Client: My target is an acyl carrier protein family protein from an unclassified Burkholderia, possibly just one domain of it. Its sequence is: MENGIAEKNAFVAKVIGILEHIMAHKELDIHIEPDTPLFDSRILDSVTFVEFITALEVELDVSVPDQKMSTQFFATPAHIGEHFGN

The starting nanobody is: EVQLVESGGGLVQTGDSLRLSCAASGSSFRIALMAWFRQAPGKQRELVARVTFLGGTKYADFAKVRFTISRDTAKQTVYLQMSSLRPEDTAVYYCAVFYEMDFYWGQGTQVTVSS

Here is the predicted structure of the unmutated complex.
């Protein structure tokens, strides 16, 4: 239980790091928290979403099937942790 | 709104090579991802390979060594180079694009590999 929570929090922190790296590459200084709404805030659009998924799969060894490439699974970093953490 | 036209399928023998092409029309140059999927009779559709707007690629395990995906953004065309083909590669191959947060699919092209 507690070990799984710590791993999920570490996963979410890595997710945020990837997002911040993508945004810094676009010269945007954006603070991202676990509850930041990624699409409403324009952090993700279809192009940056695909860039993010590619990085997520490579850096965190996650598999994202085509059926899960939608806003409902990627609404916030916390949601990403819930669906793809561990 | 996005139209996909696959070509290049056919009947080949084990060990042969084949190149699939898929041209997208009716879209802007902002197609985020282009991909190839396949579906063999009685099986679920499965990813073969995908390539992003910036050139990042992903391959299914069975494809990593024998297949190469590429895209020509100016022509809005994605290619799948298949080599060392085996009978288990027999399937309908579908072109797909991810555009404006949704997937669009081609009609498919049959690839048949005889032993």
């Amino acid at each position: 239980m507690e070990n799984g929570i710590a791993e999920k929090n570490a996963f979410v922190a890595k997710v945020i790091g990837i997002l911040e790296h993508i945004m810094a590459h676009k010269e945007l200084d954006i603070h991202i928290e676990p509850d930041t709404p990624l699409f409403d805030s324009r952090i993700l659009d279809s192009v940056t979403f695909v860039e993010f998924i590619t990085a997520l799969e490579v850096e965190l060894d996650v598999s994202v099937p085509d059926q899960k490439m939608s806003t409902q699974f990627f609404a916030t970093p916390a949601h990403i942790g819930e669906h793809f953490g561990n | 709104e996005v139209q996909l036209v696959e070509s290049g399928g056919g009947l080949v023998q084990t060990g042969d090579s084949l190149r699939l092409s898929c041209a997208a029309s009716g879209s802007s140059f902002r197609i985020a991802l282009m991909a190839w999927f396949r579906q063999a009779p009685g099986k679920q559709r499965e990813l073969v390979a995908r390539v992003t707007f910036l050139g990042g690629t992903k391959y299914a395990d069975f494809a990593k060594v024998r297949f190469t995906i590429s895209r020509d953004t100016a022509k809005q065309t994605v290619y799948l180079q298949m080599s060392s083909l085996r009978p288990e590669d027999t399937a309908v191959y579908y072109c797909a694009v991810f555009y404006e947060m949704d997937f669009y699919w081609g009609q498919g092209t049959q690839v048949t590999v005889s032993s």

What is the site like?

Consultant: It is largely helical. The target presents a hydrophobic patch around V47, F49, V50 and M69, bordered by S46, T54 and the acidic E57 and D66. Numbering is sequential along each chain, with no antibody scheme. All structures and binding outcomes here come from computer predictions, not experiments.

Client: What does R30T do in CDR1?

Consultant: It gives a predicted gain. The arginine only grazes the target's V47, whereas threonine rests against it, so a compact side chain may suit this hydrophobic edge better than a long, charged one. This design becomes the incumbent.

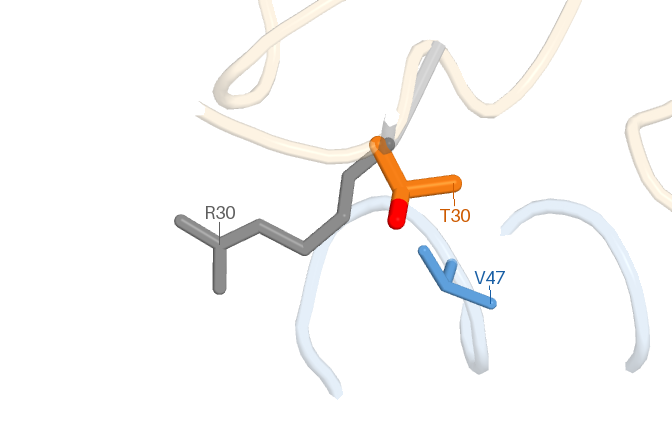
R30T beside the target's V47, with the old side chain gray, the new one orange and target residues blue. In every panel, a dashed line is a polar contact in that particular model; the text goes by what most predictions agree on, which may be fewer bonds.

Client: And R50E+F103S?

Consultant: Predicted affinity falls sharply, and no reliable binding pose emerges. In the incumbent, R50 in CDR2 forms a salt bridge with the target's E57, while F103 in CDR3 lies against its D66 and M69. Glutamate would face a like charge and serine would lose the ring's packing, so either could be responsible.

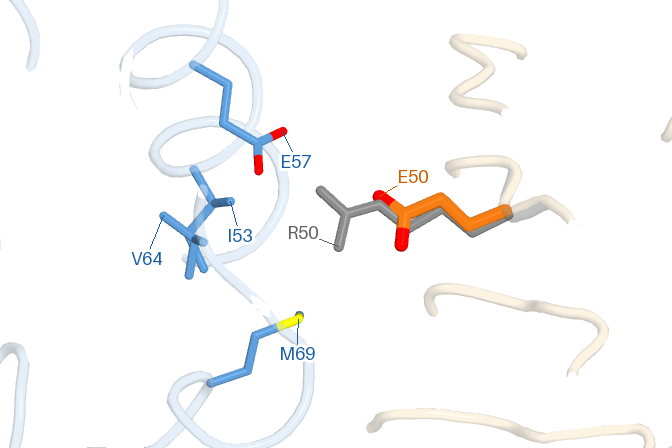
R50E laid onto the earlier design's pose, with the target's I53, E57, V64 and M69.

Client: What about F103K alone?

Consultant: That is a large predicted loss, with no dependable pose. Lysine might seem a partner for the target's D66, but it probably cannot replace a flat ring against M69.

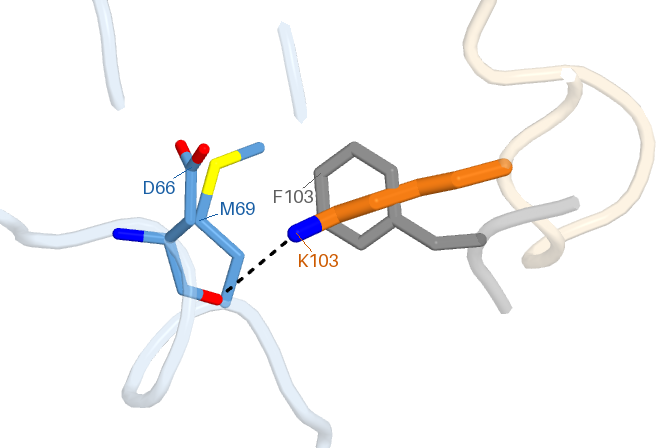
F103K with the target's D66 and M69.

Client: How does E100Y fare in CDR3?

Consultant: It is a far poorer predicted binder and cannot be placed with confidence. The glutamate only brushes the target's S46, so contacts explain little. A bulky ring may disturb the loop.

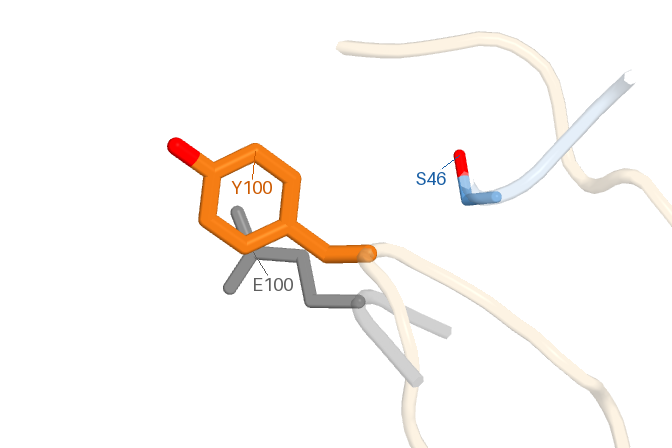
E100Y near the target's S46.

Client: What happens with A32P+F53L?

Consultant: Predicted affinity rises, and both replacements enter the incumbent. Proline in CDR1 touches the target's S46, V47 and V50, as alanine does, while position 53 in CDR2 makes no consistent contact before or after. The binder's M101 gains a backbone hydrogen bond to S46, and its T30 loses contact with V47. Proline may steady the loop, but neither replacement can be credited alone.

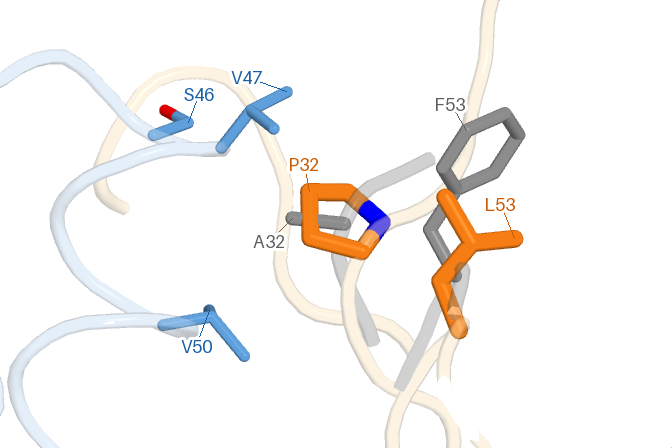
A32P+F53L with the target's S46, V47 and V50.

Client: And F98Y+F103I, both in CDR3?

Consultant: The predicted effect is strongly negative, leaving no trustworthy pose. The incumbent's F98 sits on the target's F49, V50 and M69, where a hydroxyl could be costly to bury. Isoleucine also removes the ring beside D66 and M69, so the cause is unresolved.

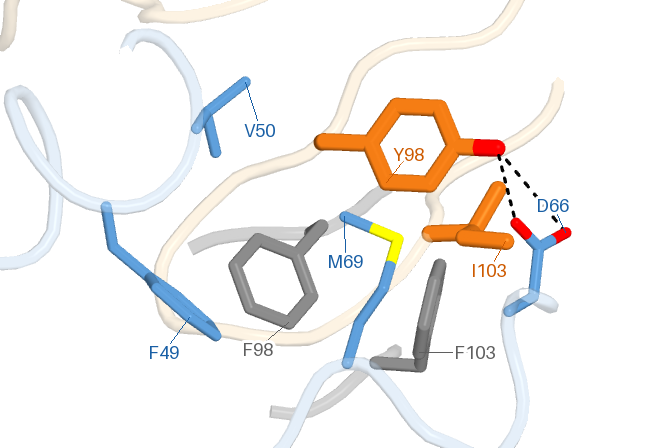
F98Y+F103I with the target's F49, V50, D66 and M69.

Client: What of P32A+F103E?

Consultant: This pair is expected to reduce affinity greatly, and the pose becomes uncertain. Alanine already fits against the target's S46, V47 and V50 in the starting design. That makes glutamate the likelier cause, since it swaps a ring for a negative charge beside the target's D66.

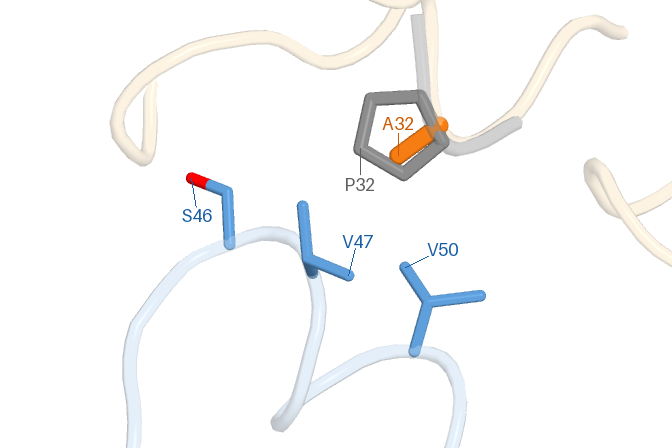
P32A laid onto the earlier design's pose, with the target's S46, V47 and V50.

Client: How about P32F+Y99K?

Consultant: Predicted affinity drops steeply, without a credible pose. Phenylalanine may be too large for proline's place against the target's S46, V47 and V50. Y99 in CDR3 hardly reaches S46 but could support its own loop, so either replacement may matter.

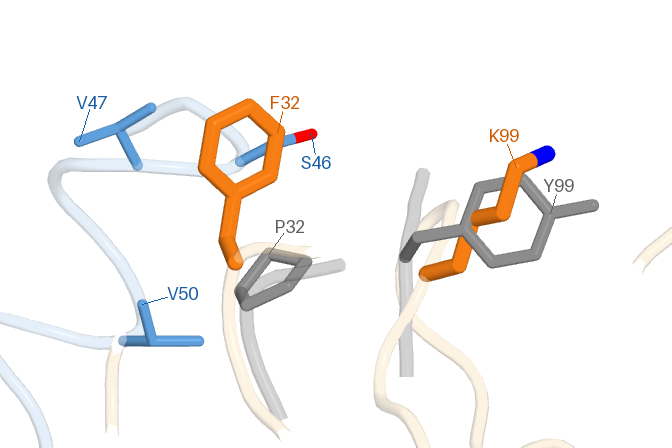
P32F+Y99K with the target's S46, V47 and V50.

Client: What does G56Y+E100D do?

Consultant: It makes a better predicted binder and becomes the incumbent. Glycine in CDR2 has no lasting contact, whereas tyrosine leans on the target's T54. Position 100 has a backbone hydrogen bond to the target's S46 with either acid. The added packing is a plausible reason, though the two replacements are not separated.

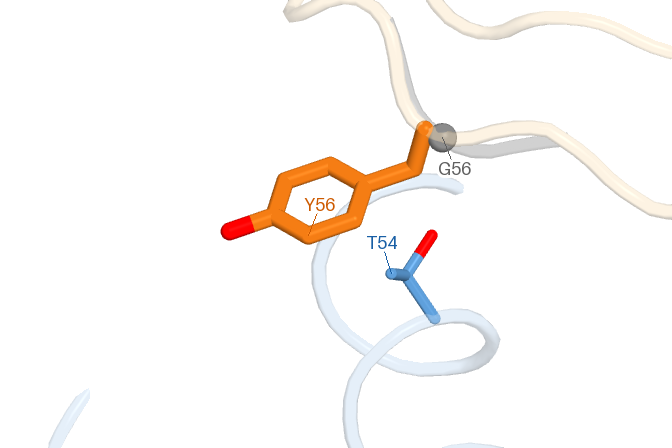
G56Y with the target's T54.

Client: And T30G+P32A?

Consultant: That brings a predicted loss. Position 30 has no stable contact either way, and alanine keeps the target's V47 and V50 but loses S46. The binder's D100 and M101 lose their backbone hydrogen bonds to S46, and M101 leaves the target's T71. New contacts from the binder's L54 to E51 and F98 to S46 apparently do not compensate. A more flexible CDR1 may be the cause.

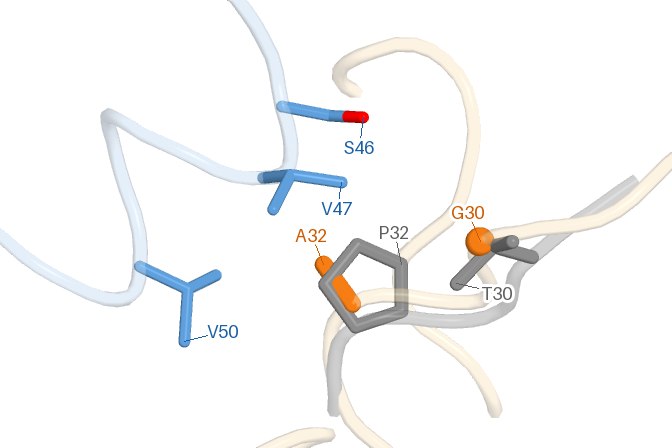
T30G+P32A with the target's S46, V47 and V50.

Client: What about F103Y?

Consultant: Predicted affinity falls. Tyrosine lies against the target's D66 and M69 just as phenylalanine does, so the contacts do not account for it. Its hydroxyl may shed water without finding a partner.

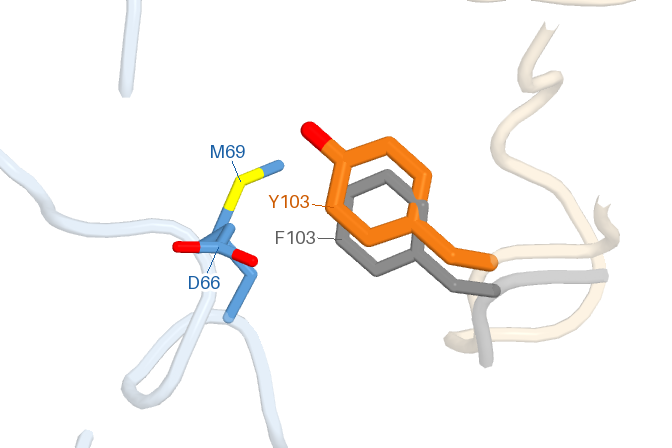
F103Y with the target's D66 and M69.

Client: And F103W?

Consultant: Predicted affinity is essentially unchanged, so the incumbent stays. Tryptophan keeps the contacts with the target's D66 and M69 and hydrogen-bonds to the D66 backbone, while the binder's L33 now reaches M69. The larger ring seems to fit, but extra contacts bring no net benefit.

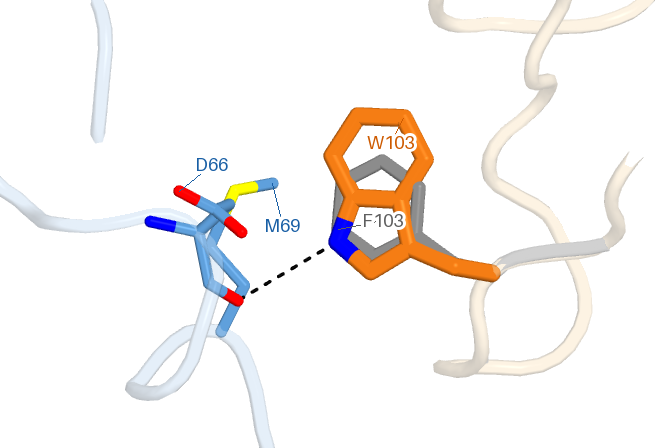
F103W with the target's D66 and M69.

Client: How does Y56E+F98W do?

Consultant: It is a much poorer predicted binder. Glutamate keeps little of tyrosine's contact with the target's T54. Tryptophan still covers the target's F49, V50 and M69 and adds a hydrogen bond to the S46 backbone, but the binder's M101 loses T71. Lost packing at 56, crowding at 98 or both could explain it.

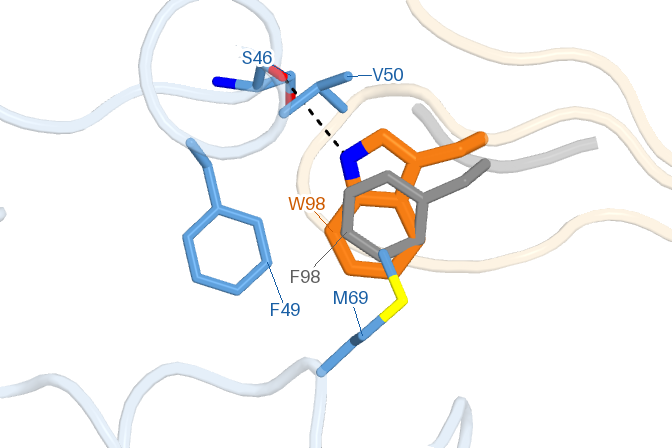
F98W with the target's S46, F49, V50 and M69.

Client: What happens with D100G+F103W?

Consultant: The predicted effect is about neutral, and the incumbent stands. Glycine retains the backbone hydrogen bond to the target's S46, and tryptophan again adds one to D66 while preserving the ring's contacts. The binder's R50 gains a salt bridge with D66, and its M101 loses the bond to S46. Since F103W alone is also neutral, the acid at 100 appears dispensable.

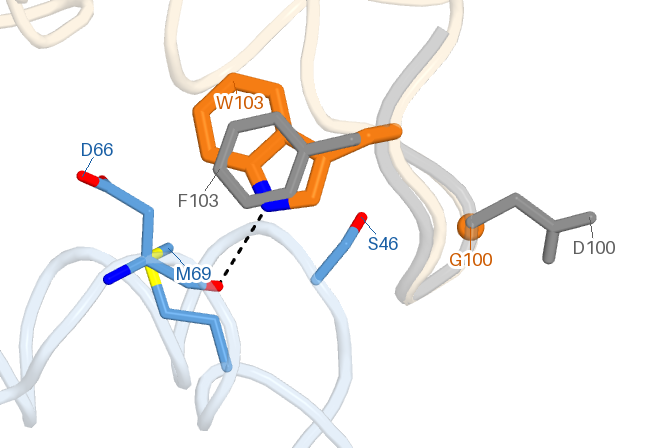
D100G+F103W with the target's S46, D66 and M69.

Client: And T52A+F98M?

Consultant: A large predicted loss follows, with no convincing pose. The incumbent's T52 in CDR2 and F98 both touch the target's V50, and F98 also meets F49 and M69. A smaller side chain and a more flexible one probably weaken this packing, though their shares are unknown.

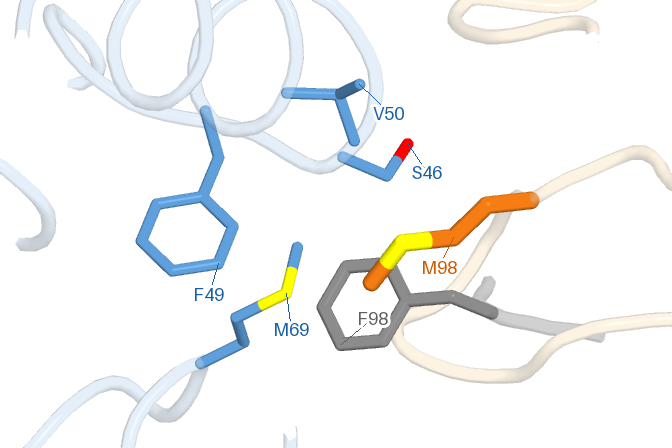
F98M with the target's S46, F49, V50 and M69.

Client: What about L33Y in CDR1?

Consultant: It is expected to reduce affinity considerably. Tyrosine keeps leucine's contact with the target's V50 and also reaches M69. However, the binder's K58 no longer rests against the target's E57, nor its M101 against T71, suggesting that the ring pushes other parts out of place.

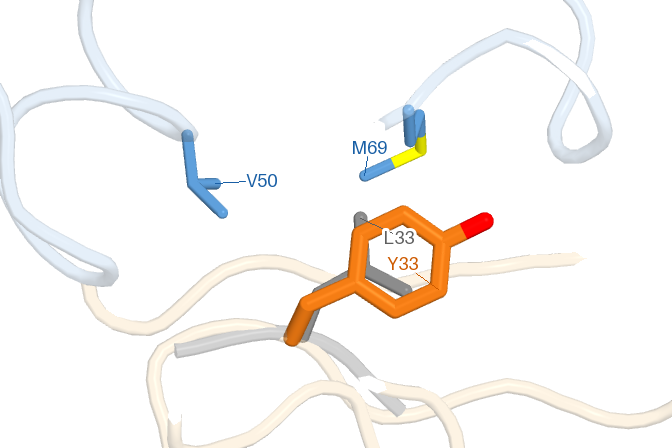
L33Y with the target's V50 and M69.

Client: Which design comes out best overall?

Consultant: The incumbent carrying R30T+A32P+F53L+G56Y+E100D. It shows a large predicted gain over the start, with moderate confidence in the modelled interface. Its sequence is: EVQLVESGGGLVQTGDSLRLSCAASGSSFTIPLMAWFRQAPGKQRELVARVTLLGYTKYADFAKVRFTISRDTAKQTVYLQMSSLRPEDTAVYYCAVFYDMDFYWGQGTQVTVSS

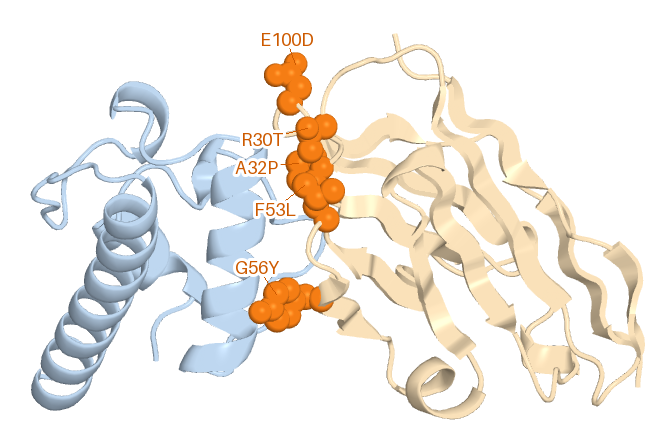
The final complex, with the target pale blue, the binder pale orange and side chains that differ from the start as orange spheres.

Client: So what does this target want from a binder?

Consultant: The predictions favor close-fitting hydrophobic side chains over its central patch. The binder's F98 covers the target's F49, V50 and M69, with P32, L33 and T52 also meeting V50. The binder's M101 spans the target's F39, F49, S70 and T71. Position 103 does best with phenylalanine or tryptophan against M69 and D66, and the framework's F37 also touches D66.

At the rim, the favored design pairs its positive R50 and K58 with the target's E57, sets Y56 against T54, and hydrogen-bonds to S46 through the backbone at 100 and 101. Those features are not tested singly.

The predictions argue against lysine or tyrosine at 103, tyrosine at 33 or 100, and a return to arginine at 30. Every design replacing F98 also fares much worse, though always with a second replacement. Added contacts alone are a poor guide, and preserving the fit around the target's V50 and M69 appears to matter more.